The target is Protein yippee-like, from Eumetazoa.

Target sequence: MGRIFLDHIGGSRLFSCAACDTILTNRSELISTRFTGATGRAFLFNRVVNLSYRYDVQDRVMLTGRHMVRDVSCKNCDAKLGWIYEFATEDNQRYKEGRVILERALVTESDGIDEHMGDD

Starting binder sequence: SVEEVIRALFERLPGIDEEEFREFIRRVIREYRRRGREGGFEGFKRTFARVQIETFQVSPSVAEEVIRQAEDLIRKLFEEVEREQ

The predicted pose of the binder on its target:
Amino acid sequence: MGRIFLDHIGGSRLFSCAACDTILTNRSELISTRFTGATGRAFLFNRVVNLSYRYDVQDRVMLTGRHMVRDVSCKNCDAKLGWIYEFATEDNQRYKEGRVILERALVTESDGIDEHMGDD
Amino acid sequence: SVEEVIRALFERLPGIDEEEFREFIRRVIREYRRRGREGGFEGFKRTFARVQIETFQVSPSVAEEVIRQAEDLIRKLFEEVEREQ
């Protein structure tokens, strides 16, 4: 796949990169709107597309336990967006593994596909 | 107010669901009061750590690190709890 090939994800409620409008995920993938991220409030998603994963895995100590995470950025514009949970040490936190935090301030939510396009 | 400090703590401590966090805080306050507010702020911190370990099954070192990261806001929470009695 090419460096600029972007994946498609359907749905009626979309979340996009606030910097470049690249579509990242949709509401059906949303687990929680009420998580905390590094910049304030954050979304927890089951699956997100069009991410670049930072090489380094970070060991972070959080209220809920010790986690291994990788920072994620927009595949299209390299804007930092949040992190992916690679590993959770505590059993009751394993549901987060493979799931993605997107910082609320760094994404834009929309109503999804609109049959009537804006002005062209 | 207590609510303002809880909100600030939630924003300071990443990676937790808000309802889960609020329940944790309620347990801390409830346990501190049940023990007769023993030990002032140091007792409040011990209660915070104990409830964190019990609730999230974390190690004592994880609990110490979290308290260190957010001690200023934990102190404010303690002060509000003392005021509201």

All structures and binding outcomes described here were computed, and none was measured.

## Trial 1

D17→E lengthened a binder loop residue that hydrogen-bonded to target S32 and lay against F35. Here is what it did: it lowered predicted affinity, so the starting sequence remained the working design. E17 kept both contacts, but binder L13 lost its hold on target T36 and L63, suggesting that the longer side chain shifted the loop.

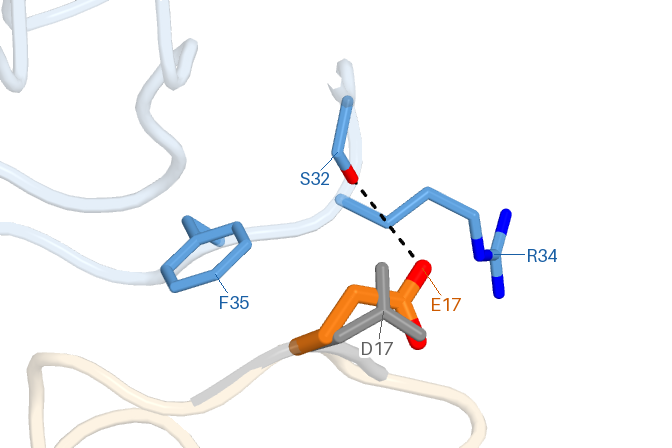
D17→E near target S32, R34 and F35, with the old side chain gray, the new one orange and target residues blue. Here and below, any dashes link polar atoms that lie close in one sampled model; the text counts only contacts that most of the models share.

## Trial 2

Consider E11→L with E65→W. Binder E11 grazed target G37, and binder E65 rested on target V61. The pair badly hurt predicted binding and was dropped. No reliable pose emerged; tryptophan may have been too bulky, but the mutations were not separated.

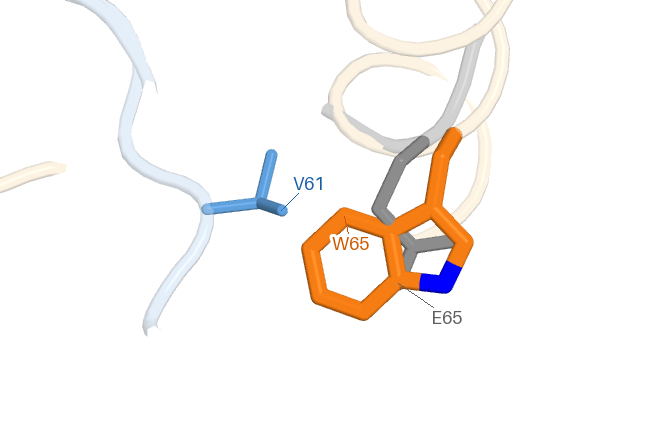
E65→W near target V61, with the variant overlaid on the earlier pose.

## Trial 3

F10→Q and D17→W replaced a first-helix ring lying on target T36 and the aspartate contacting target S32 and F35. The expected effect on affinity was strongly detrimental, and neither was kept. Q10 hydrogen-bonded to T36 and W17 leaned on target R34, but binder L13 and G15 each lost a backbone hydrogen bond to T36. The new contacts probably could not make up for a disturbed loop.

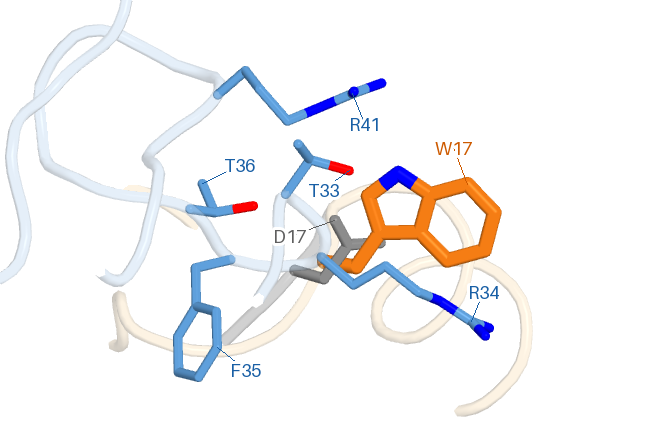
D17→W near target R34, F35 and T36, with the old binder overlaid on the new pose.

## Trial 4

P14→I and E18→I changed a loop proline touching target G37 and a second-helix glutamate that formed a backbone hydrogen bond with target R34 and a salt bridge with R41. With both in place, the binder was predicted to fall far short of the working design. The model could not place it confidently. Losing proline's rigidity, glutamate's charge or both could explain this.

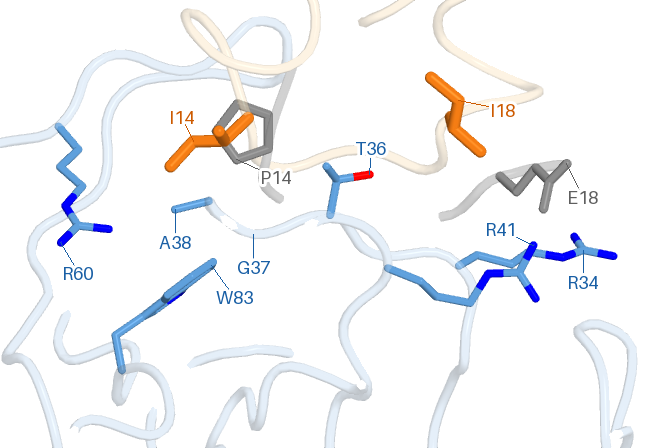
P14→I and E18→I near target R34, G37 and R41.

## Trial 5

G15→I added a branched side chain where the binder's backbone hydrogen-bonded to target T36 and K96. This mutation sharply lowered predicted affinity and was discarded. No dependable pose remained. Glycine allows close approach and unusual backbone angles, and the loop probably needed one or both.

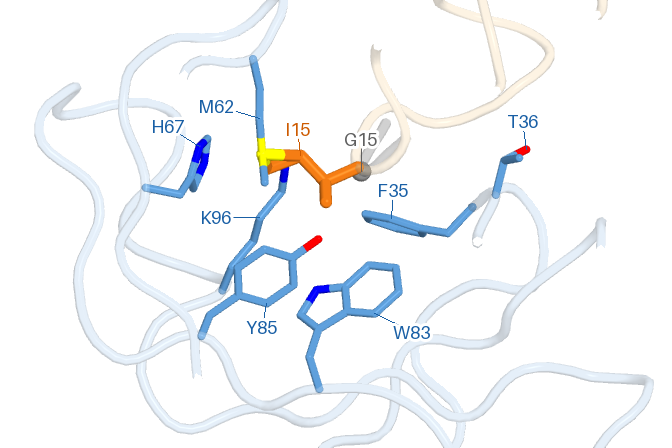
G15→I near target F35, T36 and K96.

## Trial 6

Take P14→V with E18→Y, again replacing the proline on target G37 and the glutamate beside target R34 and R41. They greatly hurt modelled binding and were not kept. The pose was uncertain. As in trial 4, the loop lost a constraint while the arginines lost an acidic partner, so neither mutation could be singled out.

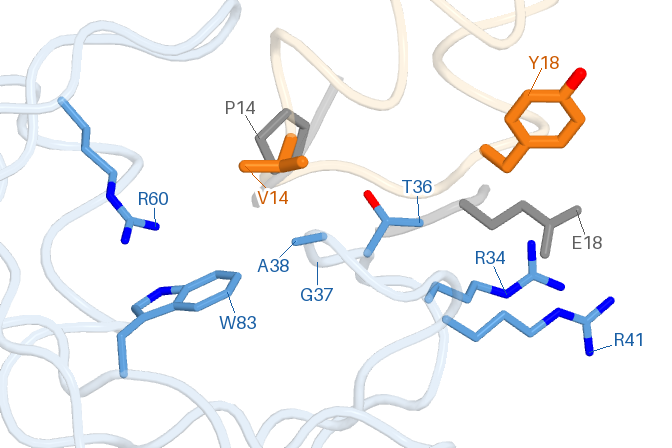
P14→V and E18→Y near target R34, G37 and R41.

## Trial 7

G15→P and E19→T altered the glycine bonded to target T36 and K96 and a glutamate that only brushed target R34. Their predicted effect on affinity was severely detrimental, and both were dropped. No convincing pose was found. Proline lacks a backbone NH and restricts backbone angles, making it the likelier cause given trial 5.

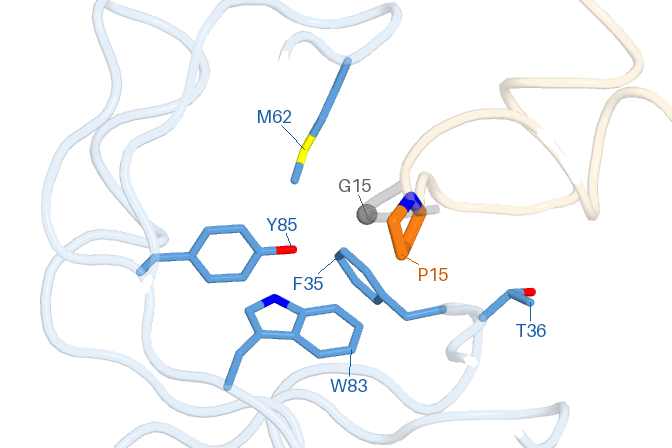
G15→P near target F35 and T36.

## Trial 8

E18→W and V62→S replaced the partner of target R41 and a fourth-helix valine resting on target V61 and G65. With these in place, the modelled binder greatly underperformed the working design. Its position was unresolved, perhaps because a charge pair and a nonpolar contact were removed together.

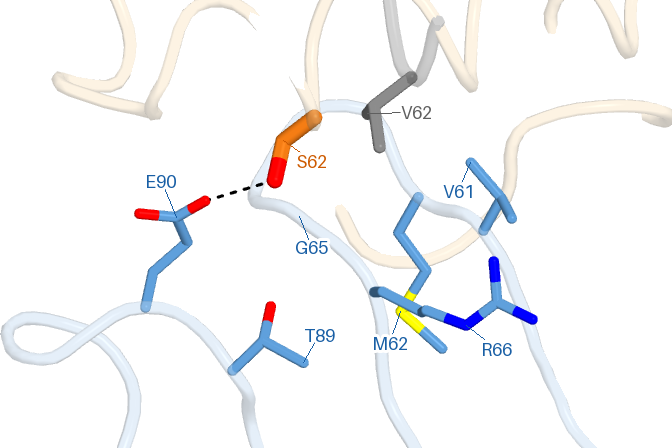
V62→S near target V61, M62 and G65.

## Trial 9

F56→M and V62→A changed a third-helix ring covering target L63 and T64 and the valine on target V61 and G65. Together they steeply lowered predicted affinity and were set aside. The complex had no trustworthy pose. Both replacements were nonpolar but smaller, suggesting that this patch needed filling as well as hydrophobicity.

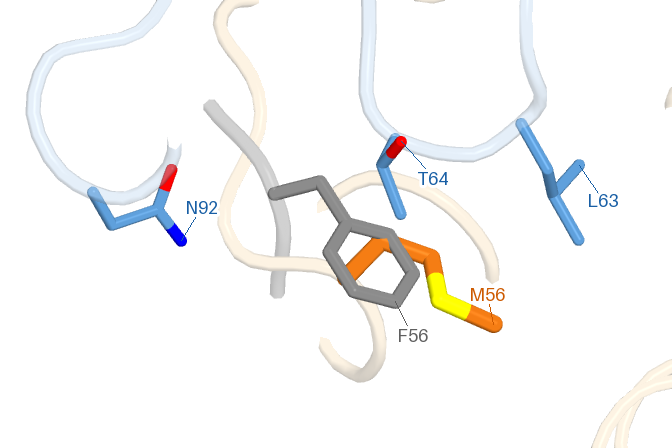
F56→M near target L63, T64 and N92.

## Trial 10

Consider R7→E with D17→E. Binder R7 sat near the like-charged target R41, while D17 contacted target S32 and F35. The pair helped predicted binding and entered the working design. E7 made no lasting contact, E17 lay against target R34 and F35, and binder P14 reached target W83. Because D17→E alone had done worse, the gain probably depended on R7→E relieving repulsion.

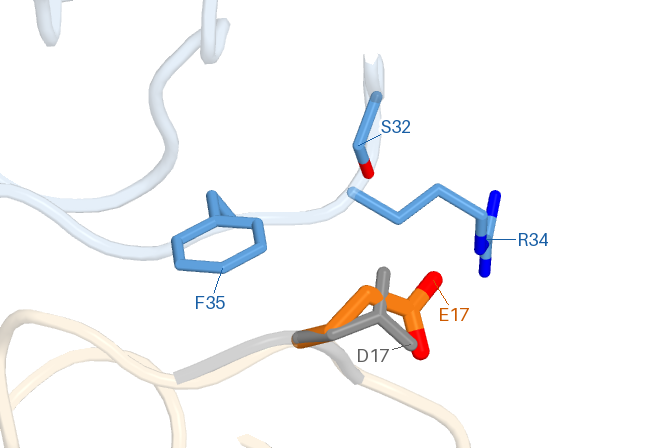
D17→E near target S32, R34 and F35.

## Trial 11

E18→Q neutralized a glutamate now salt-bridged to target R34 and R41, and F56→Y added a hydroxyl to the ring on target L63 and T64. The expected effect on affinity was highly detrimental, so neither was kept. Y56 preserved the ring's contacts, whereas Q18 merely skimmed target T36. Binder P14 also left target W83, and binder V62 left target V61. The lost charge was the likelier cause, though it was not isolated.

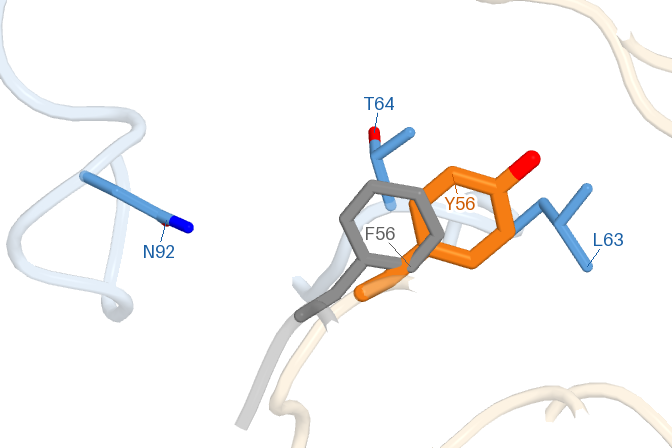
F56→Y near target L63, T64 and N92.

## Trial 12

E18→M and Q69→Y replaced that same glutamate and a fourth-helix glutamine hydrogen-bonded to the backbone of target V61. With both in place, the binder was predicted to trail the working design by a wide margin. No reliable pose formed. Methionine could not pair with the arginines, and tyrosine may have disrupted the hydrogen bond.

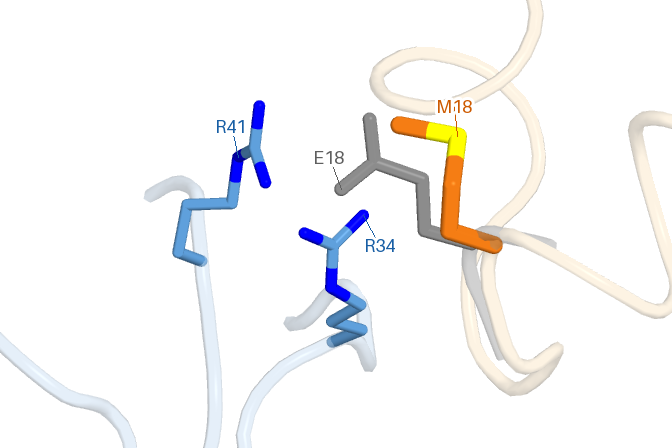
E18→M near target R34 and R41.

## Trial 13

G15→S and E18→W changed the glycine against target T36 and K96 and the glutamate bridging target R34 and R41. They greatly lowered computed affinity and were discarded. The pose was again uncertain. With E18 also gone, this could not show whether a small side chain was tolerable at binder position 15.

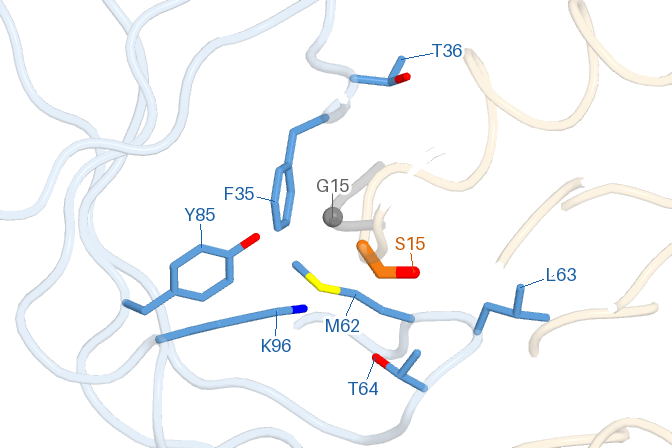
G15→S near target F35, T36 and K96.

## Trial 14

Take E19→D, which shortened a second-helix residue with no persistent target contact. It helped predicted binding and joined the working design. D19 formed a salt bridge with target R34, and so did binder E17. The shorter side chain probably held its charge in a better position beside the arginine.

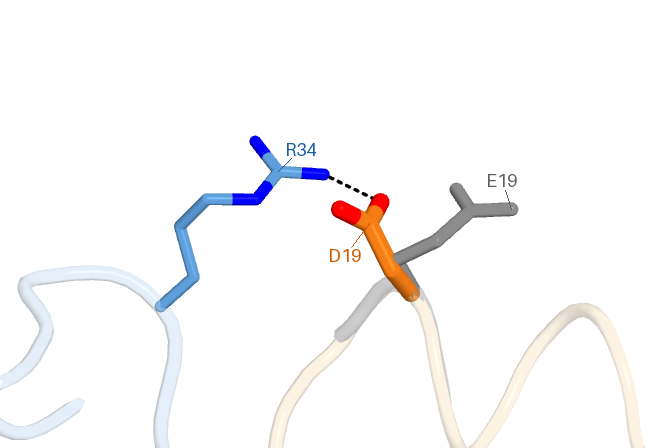
E19→D near target R34.

## Trial 15

E11→L removed a glutamate by now salt-bridged to target R41, and V66→I enlarged a fourth-helix valine touching target M62 and L63. The predicted effect on affinity was beneficial, and both were carried forward. L11 settled against target G40, while I66 extended its contacts to target V61. Added nonpolar packing plausibly outweighed the lost salt bridge, though either mutation might have supplied the gain. The result also pointed toward E65→W as the trouble in trial 2, albeit in a different background.

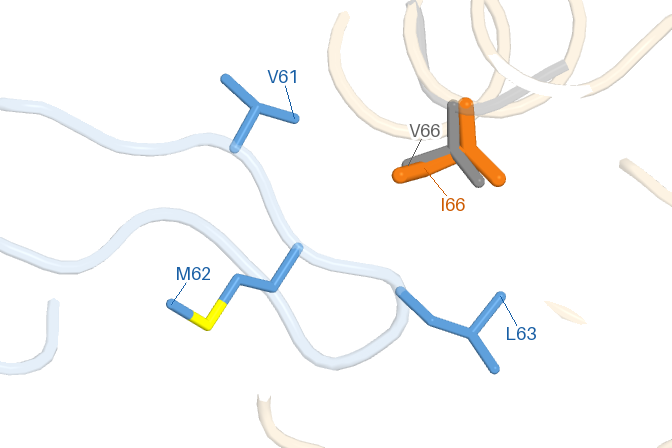
V66→I near target V61, M62 and L63.

## Trial 16

V2→L and Y32→W enlarged residues in the binder's first and second helices, neither in regular contact with the target. With both in place, the binder was predicted to roughly match the working design, which was retained. The new side chains also stayed clear of the target, probably explaining the indifference.

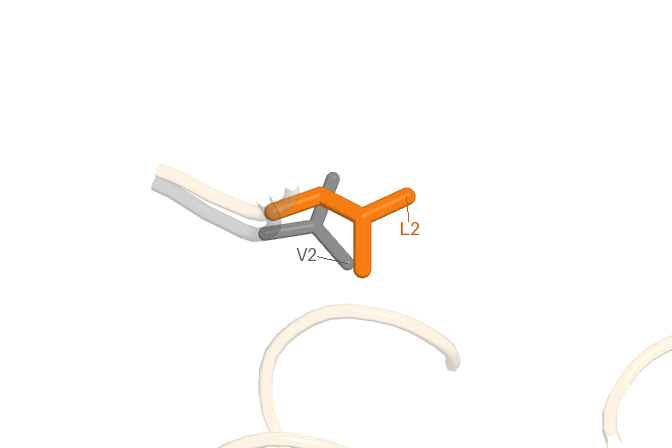
V2→L, with no target residue close enough to draw.

## Trial 17

Y32→W was paired with K76→R in the binder's fourth helix; neither original residue engaged the target steadily. They left predicted affinity about unchanged and were not adopted. Neither replacement gained a contact, as would be expected for conservative changes away from the interface.

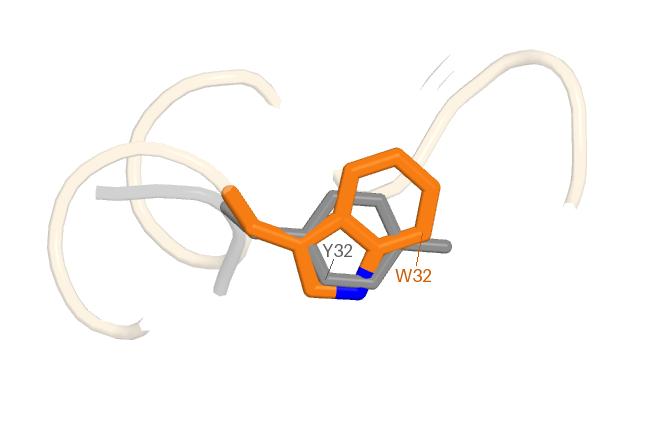
Y32→W, with no target residue close enough to draw.

## Trial 18

Consider E20→Y with V62→T. Binder E20 lightly touched target T64 and Q93, and binder V62 rested on target V61. The pair hurt predicted binding considerably and was dropped. Y20 found no stable partner, T62 still touched V61, and binder V58 lost target E90. A hydroxyl may have suited this nonpolar contact poorly, but the contacts did not fully explain so large a loss.

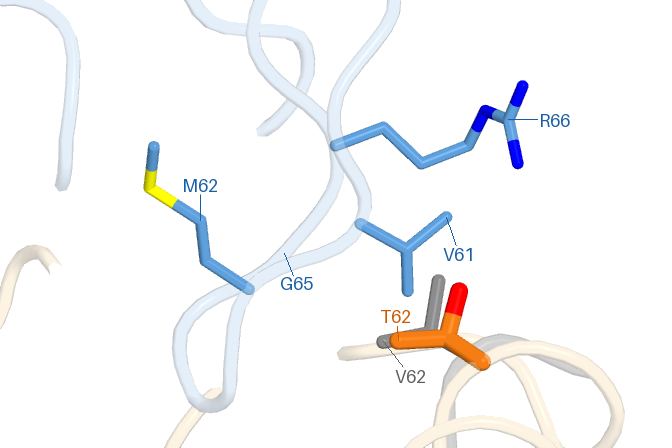
V62→T near target V61, M62 and G65.

## The resulting design

The best design came from trial 15 and carried R7→E, E11→L, D17→E, E19→D and V66→I. It was predicted to bind far better than the start, with a confidently modelled interface in which E7 now formed a salt bridge with target R41.

Final sequence: SVEEVIEALFLRLPGIEEDEFREFIRRVIREYRRRGREGGFEGFKRTFARVQIETFQVSPSVAEEIIRQAEDLIRKLFEEVEREQ

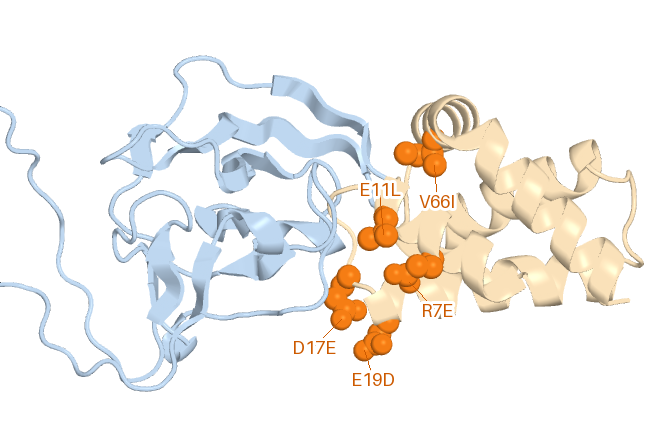
The final complex, with the target pale blue, the binder pale orange and side chains differing from the start as orange spheres.

## What this target wants

The predictions favor a binder loop, L13 through I16, that hydrogen-bonds through its backbone to target T36. Glycine suits position 15, where isoleucine alone was very damaging. P14 also looks worth keeping, although it was only changed alongside E18.

They favor acidic side chains facing target R34 and R41: binder E7, E17, E18 and D19. Every variant lacking E18 fared far worse, though each carried another mutation. Placement matters too, since E17 did not help on its own and position 11 accepted leucine.

They also favor nonpolar coverage of target V61 through T64. Binder L13, I16, F21, F24, F56 and I66 surround target L63, Q52 hydrogen-bonds to its backbone, and binder V62 rests on target V61.

The changes to avoid appear to be positive charge near target R41, bulk at binder position 15, loss of the acid at 18 and, more tentatively, smaller or more polar residues at 56 and 62 or tryptophan at 65. Conservative changes at binder positions 2, 32 and 76 offer no predicted gain.